The binder covered a surface made mostly of β-strands, with adjoining loops and a little helix, on a bacterial gamma-butyrobetaine hydroxylase-like N-terminal domain-containing protein. This patch mixed hydrophobic side chains with polar groups available for hydrogen bonds.

Target: MTENNFALFPNSLKKQGDDSLFIDWNDGHQGILGWKHLRGNCPCATCRDERDKPANPFHILKPSELVQPAPTSLVPVGHYAYRIVWNDGHDSGIYTLESLRALCQCQECIAKKTTT

The starting binder, a 118-residue nanobody: QVKLEESGGGLVQAGGSLRLSCAASGRTYDINRDGWFRQTPGKERELVAAINWPGGRTHYADSVKGRFTISRDNAKSTVYLQMNSLKPEDTAVYYCAAYIVLEDYDYWGPGTQVTVSS

Every structure here, and every gain, loss or tie, was a computed estimate rather than a measurement. Residues are numbered sequentially along each chain, without an antibody numbering scheme. Each variant was built on the baseline, the best design up to that point, and compared with it.

## Variant 1: V101E

V101E was a large predicted step back from the baseline. The binder's V101, in CDR3, had rested against target L13, K14 and L74, and with glutamate there the model could not place the binder reliably. Despite the nearby lysine, a charge was probably costly between two leucines.

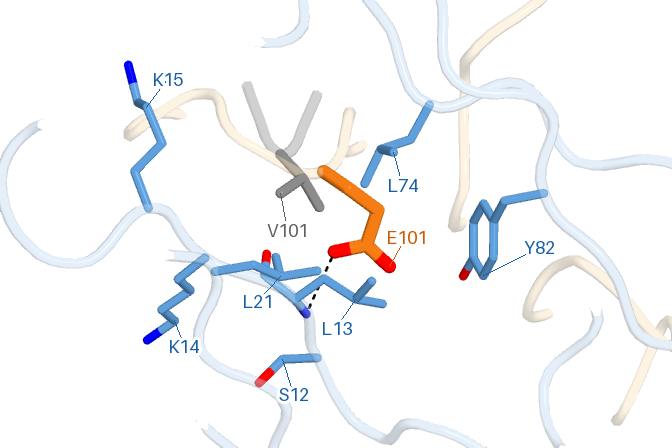
V101E near target L13, K14 and L74, with the old side chain gray, the new one orange and target residues blue. In every panel, a dashed line is a polar contact in that particular model; the text counts only contacts that most of the models share.

## Variant 2: N32I, N52I, D104Q

When N32I, N52I and D104Q went into the binder, predicted affinity rose. In CDR1, N32 had only grazed target L74, P76 and Y82, whereas I32 settled against L13 and P76, suitably nonpolar partners. Neither N52 in CDR2 nor D104 in CDR3 had held a steady contact. Now I52 met target N11, and Q104 hydrogen-bonded to the target's K15 backbone.

Elsewhere, binder P54 gained target A81, and binder Y99 formed a hydrogen bond to the target's L13 backbone. The swaps could not be credited separately here, and all three entered the baseline.

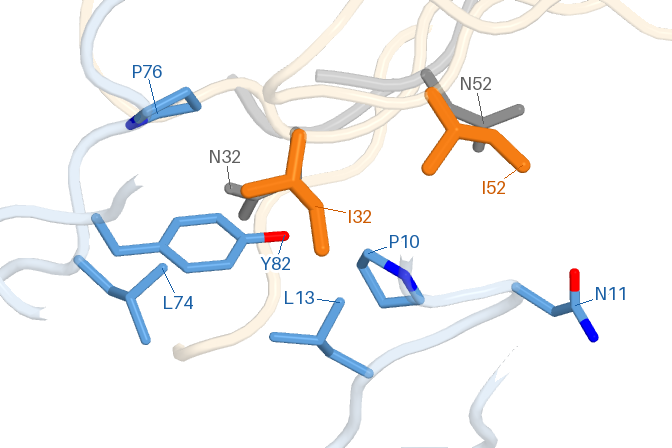
N32I and N52I beside target N11, L13, P76 and Y82.

## Variant 3: I31Y, P54I, V101I

With I31Y, P54I and V101I, modelled binding dropped sharply. The binder's I31 (CDR1) had brushed target P76, its P54 (CDR2) had nestled among H79, Y80, A81, Y82 and L97, and its V101 had lain against L13, K14 and L74. No dependable arrangement emerged afterward. Each swap added bulk, so crowding was plausible, though its source was unclear.

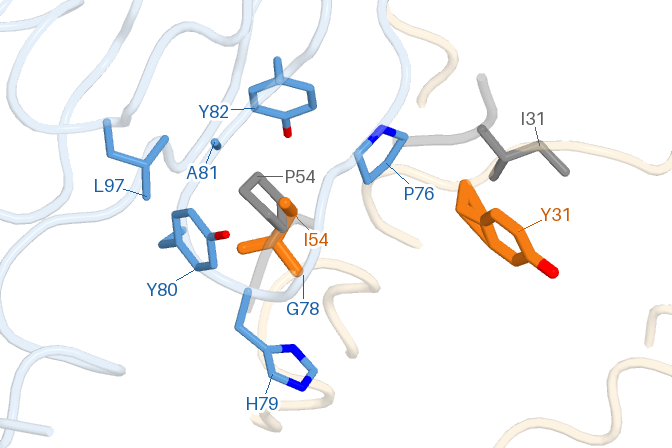
P54I and I31Y near target P76, H79, Y80, Y82 and L97.

## Variant 4: Y99A

Relative to the baseline, Y99A greatly weakened the predicted association. The binder's Y99, in CDR3, had hydrogen-bonded to the backbone of target L13, and the alanine variant had no trustworthy docking position. The tyrosine may have mattered for that bond, for supporting its own loop, or both.

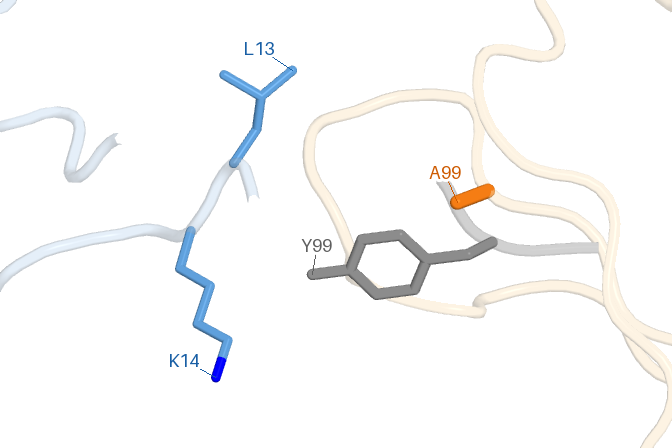
Y99A next to target L13 and K14.

## Variant 5: D30Y, G55D, R57F

Under D30Y, G55D and R57F, expected affinity went far down. The binder's D30 (CDR1) had hydrogen-bonded to target S73 and touched V75. In CDR2, G55 had skimmed target G78 and H79, while R57 had leaned on F9. The model no longer settled on a complex. Losing the aspartate's bond or the glycine's flexibility could each have contributed.

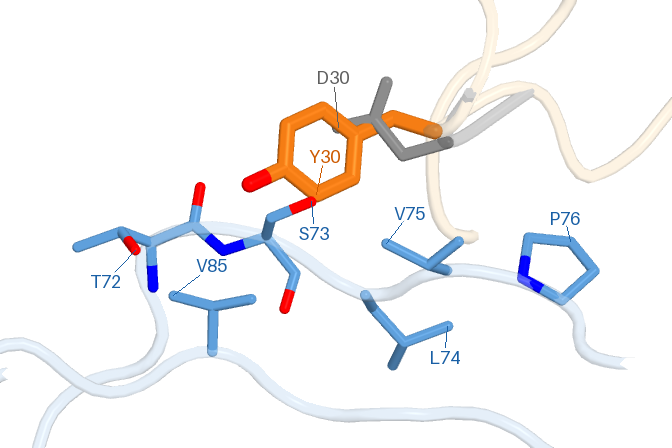
D30Y, laid onto the earlier design's pose, near target S73, V75 and P76.

## Variant 6: W53V

W53V marked a severe predicted regression. In CDR2, the binder's W53 had covered target P76 while its backbone hydrogen-bonded to target Y82. With valine, the binder's placement became uncertain. Aromatic rings stack well against proline, and valine probably offered too little surface to replace the tryptophan.

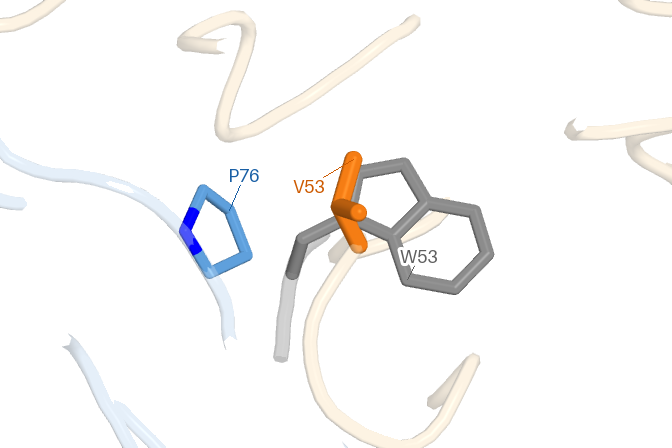
W53V beside target P76.

## Variant 7: P54L, R57G, Y99L

Putting P54L, R57G and Y99L into the binder made predicted affinity fall steeply, and no credible complex remained. The swaps removed the proline by target H79–Y82 and L97, the arginine against target F9, and the tyrosine bonded to target L13. Position 99 had already proved sensitive, but any of the three might have been responsible.

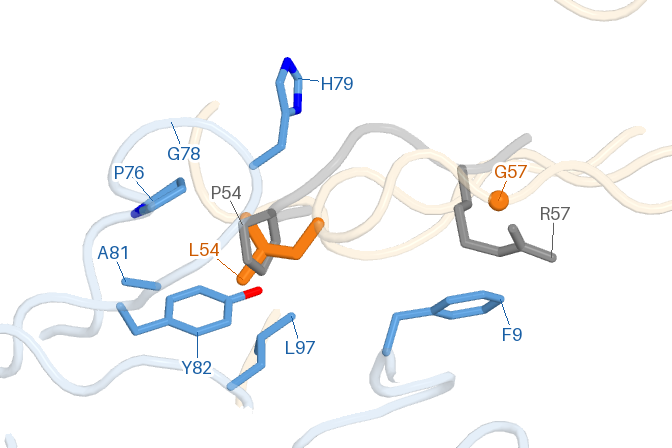
P54L and R57G near target F9, H79, Y82 and L97.

## Variant 8: V101I, L102I, Q104L

Three CDR3 swaps, V101I, L102I and Q104L, cut modelled binding heavily. The binder's I101 kept valine's contacts with target L13, K14 and L74. Its L102 had spanned target K15, W35 and P71–L74, but I102 reached only P71, T72 and S73. L104 lost glutamine's hydrogen bond to target K15 and found no steady partner.

The contacts pointed toward positions 102 and 104, without separating them. Isoleucine branches closer to the backbone than leucine, which may have limited its reach at 102.

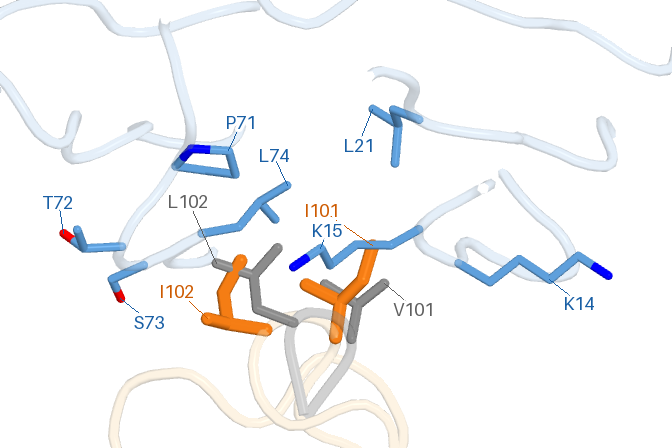
L102I and V101I among target K14, K15 and P71–L74.

## Variant 9: P54G

Compared with the baseline, P54G left the predicted association much weaker. The binder's proline ring had fitted against target H79–Y82 and L97, and with glycine no convincing fit was found. Glycine removes both the ring's nonpolar surface and its restraint on the backbone, and either loss could have hurt.

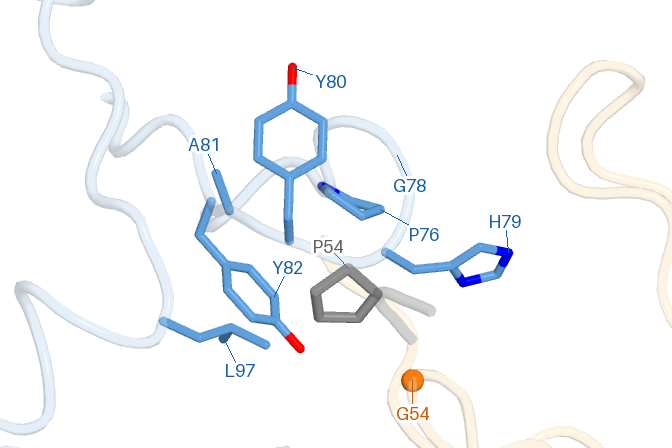
P54G facing target H79, Y80, A81, Y82 and L97.

## Variant 10: P54N, V101R, Q104Y

Under P54N, V101R and Q104Y, computed affinity plunged, and the model could not position the binder with confidence. An amide replaced the proline near target Y80 and Y82, a long charged chain replaced the valine by target L13 and L74, and the glutamine bonded to target K15 was gone. Polar groups at two largely nonpolar sites were a plausible cause.

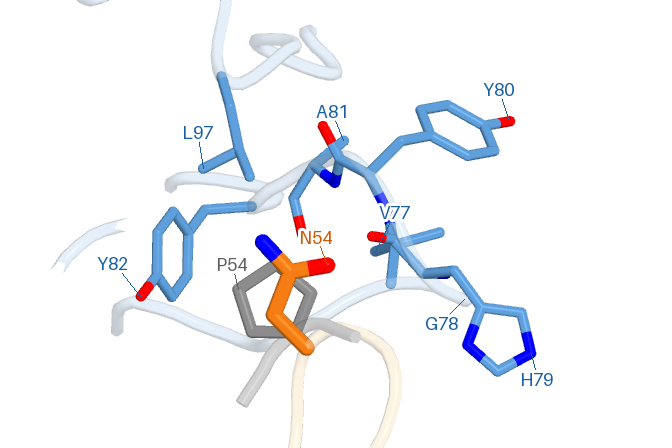
P54N, laid onto the earlier design's pose, near target H79–Y82 and L97.

## Variant 11: R27G, G55K, L102S

R27G, G55K and L102S together fell far behind the baseline in the prediction. The binder's R27, in CDR1, had hydrogen-bonded to the target's T72 backbone, its G55 had sat lightly by G78 and H79, and its L102 had covered K15, W35 and P71–L74. No reliable interface was left to inspect. Serine seemed too small to replace that leucine, though its share of the loss was unknown.

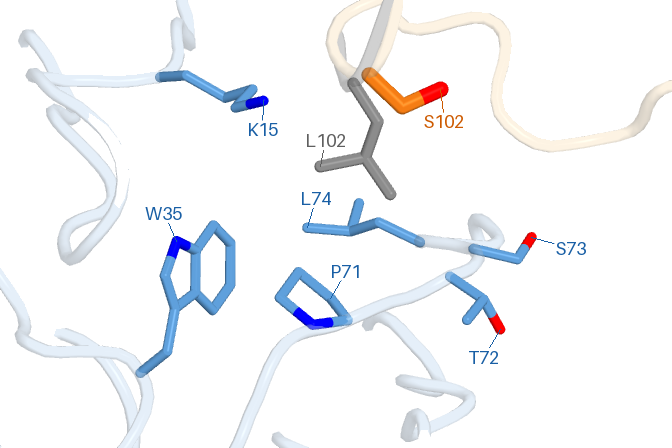
L102S, laid onto the earlier design's pose, near target K15, W35 and P71–L74.

## Variant 12: P54Q

When P54Q went in alone, predicted affinity fell a long way. The proline's contacts with target H79–Y82 and L97 gave way to an unresolved binding position. Since glutamine fared poorly as glycine had, simply having a side chain there was apparently not enough.

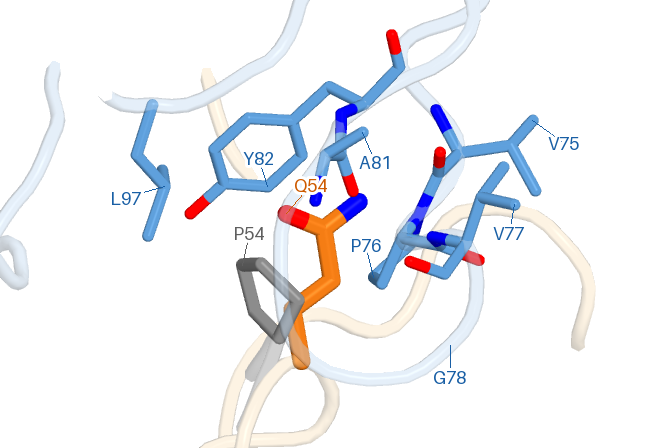
P54Q, laid onto the earlier design's pose, near target P76, A81, Y82 and L97.

## Variant 13: Y29T

With Y29T, binding rose according to the model. The binder's Y29, in CDR1, had pressed against target V75, whereas T29 only grazed V75 and P76. The neighbouring binder residue D30 also lost its contact with V75. These thinner contacts did not explain the gain, although a smaller residue may have let the loop sit more comfortably. T29 joined the baseline.

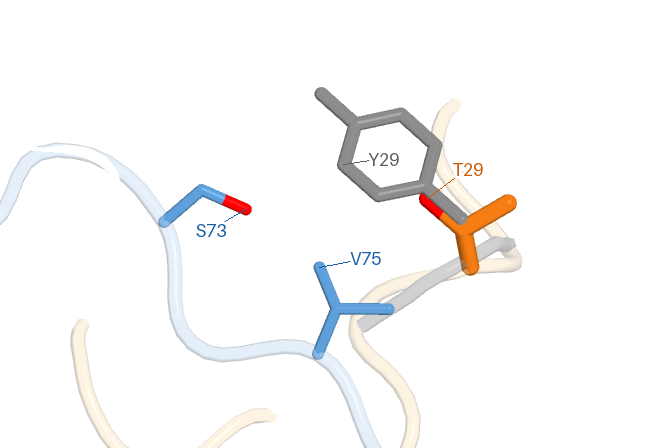
Y29T beside target S73 and V75.

## Variant 14: I32N

Relative to the new baseline, I32N weakened the predicted association. The binder's I32 had rested on target L13 and P76, while the restored asparagine merely brushed Y82. This reversal isolated one swap from variant 2 and suggested that a hydrophobic residue at 32 had supplied part of that gain.

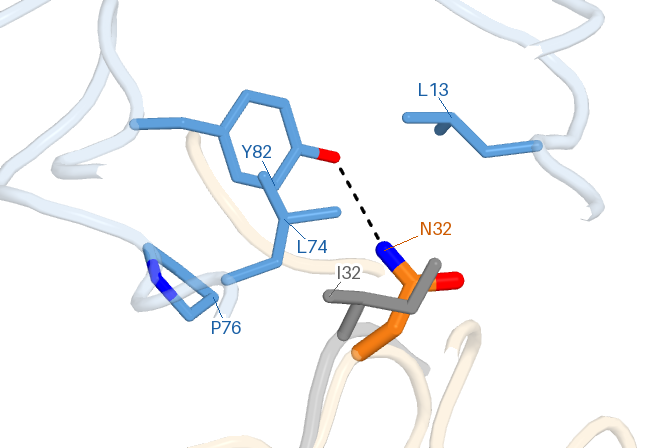
I32N among target L13, L74, P76 and Y82.

## Variant 15: I32V

Under I32V, expected affinity held about steady. The binder's V32 kept target P76 but no longer reached L13, and binder V101 lost its contact with target L74. Those contacts were apparently dispensable here, with valine offering similar branching and nonpolar character. The baseline retained isoleucine.

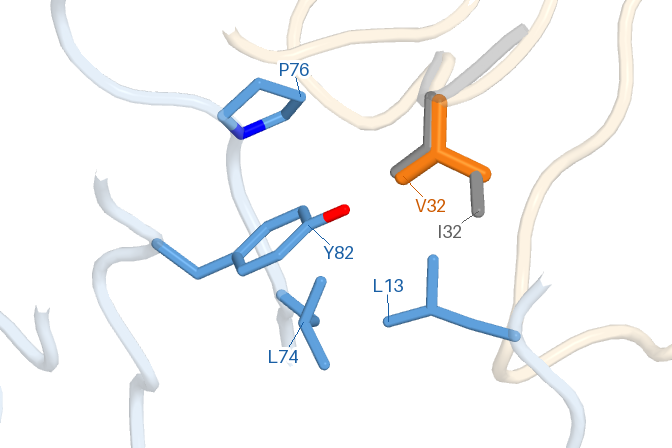
I32V near target L13, L74, P76 and Y82.

## Variant 16: I32F, P54V, G55H

I32F, P54V and G55H amounted to a major predicted setback, with no well-defined complex. Binder I32 had touched target L13 and P76, binder P54 now counted P76 among its partners alongside H79–Y82 and L97, and binder G55 had skirted G78 and H79. Two new aromatic rings might have crowded the interface, but losing the proline could have sufficed.

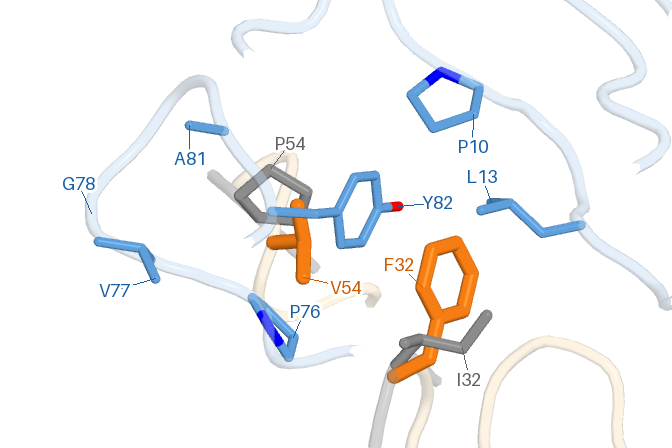
P54V and I32F, laid onto the earlier design's pose, near target L13, P76, A81 and Y82.

## Variant 17: I32L

When I32L went into the binder, predicted affinity fell. Leucine kept isoleucine's contacts with target L13 and P76 and added L74 and Y82, so the contacts alone did not account for the decline. Isoleucine and valine both branch at the β-carbon, while leucine and asparagine do not, hinting that shape mattered more than reach.

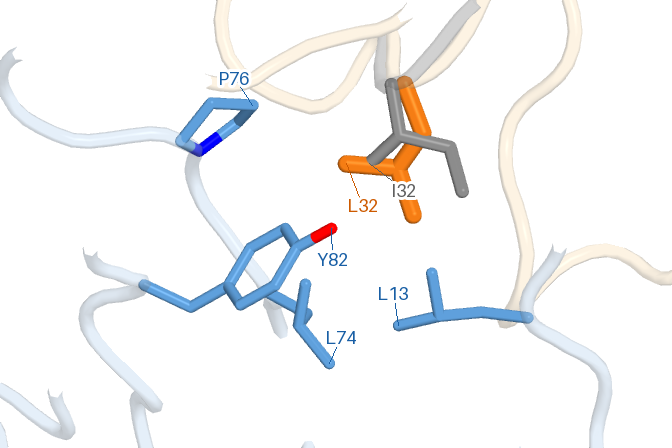
I32L against target L13, L74, P76 and Y82.

## Variant 18: P54Y, V101Q, L102S

With P54Y, V101Q and L102S, modelled binding dropped drastically, and the binder's position was left in doubt. Tyrosine put a large ring where proline had met target P76, H79–Y82 and L97. Glutamine and serine made the CDR3 pair polar where it had covered target L13, W35 and L74. Any of these could have disrupted the fit.

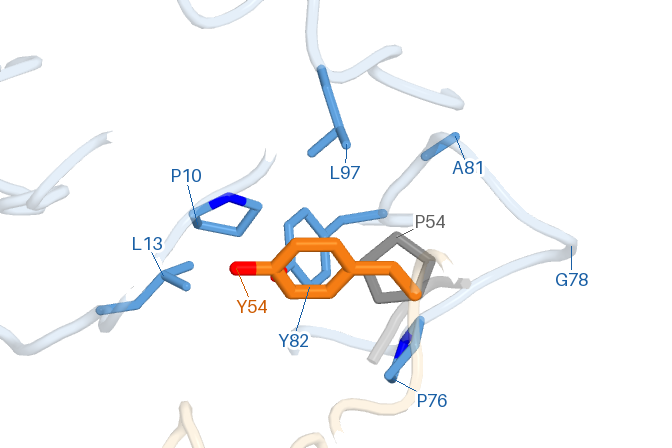
P54Y, laid onto the earlier design's pose, near target P76, A81, Y82 and L97.

## Variant 19: P54L

Against the baseline, P54L greatly weakened the computed association. Proline's fit with target P76, H79–Y82 and L97 was replaced by no dependable arrangement. Leucine is hydrophobic too, so this result, alongside those for glycine and glutamine, suggested that proline's compact ring or backbone restraint was what counted.

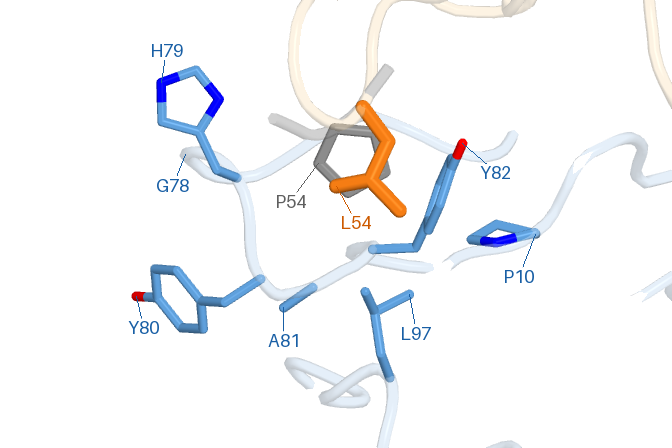
P54L facing target H79, Y80, A81, Y82 and L97.

## What this target wants

The best design was variant 13, carrying Y29T, N32I, N52I and D104Q. It was predicted to bind better than the start, with a moderately confident interface.

Final sequence: QVKLEESGGGLVQAGGSLRLSCAASGRTTDIIRDGWFRQTPGKERELVAAIIWPGGRTHYADSVKGRFTISRDNAKSTVYLQMNSLKPEDTAVYYCAAYIVLEQYDYWGPGTQVTVSS

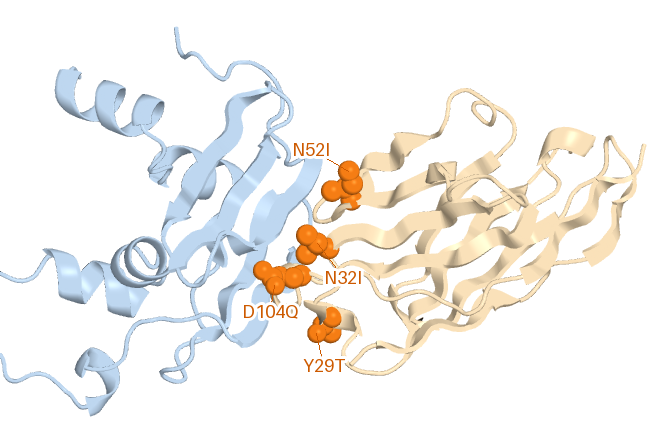
The whole final complex, with the target pale blue, the binder pale orange and side chains that differ from the start as orange spheres.

The predictions favored a closely fitted, largely nonpolar interface. In the binder's CDR2, that meant tryptophan at 53 over target P76 and proline at 54 against P76, H79–Y82 and L97. In CDR1, they favored isoleucine or valine at 32, by target P76, and threonine over tyrosine at 29.

In CDR3, they favored valine at 101 by target L13, K14 and L74, and leucine at 102 across K15, W35 and P71–L74, although 102 was never changed alone. Tyrosine was preferred to alanine at 99, even though its hydrogen bond was not among the final contacts.

Around this core, binder R27 and D30 hydrogen-bonded to target T72 and S73, binder R57 lay against target F9, and binder Q104 ended up resting against target K15. Their individual value, like that of binder I52, was not isolated.

The predictions argued against replacing the binder's P54, shrinking W53 or Y99, putting an acid at 101, or using asparagine or leucine at 32. They also favored judging hydrophobic side chains by shape, since touching more of the target did not always make a better design.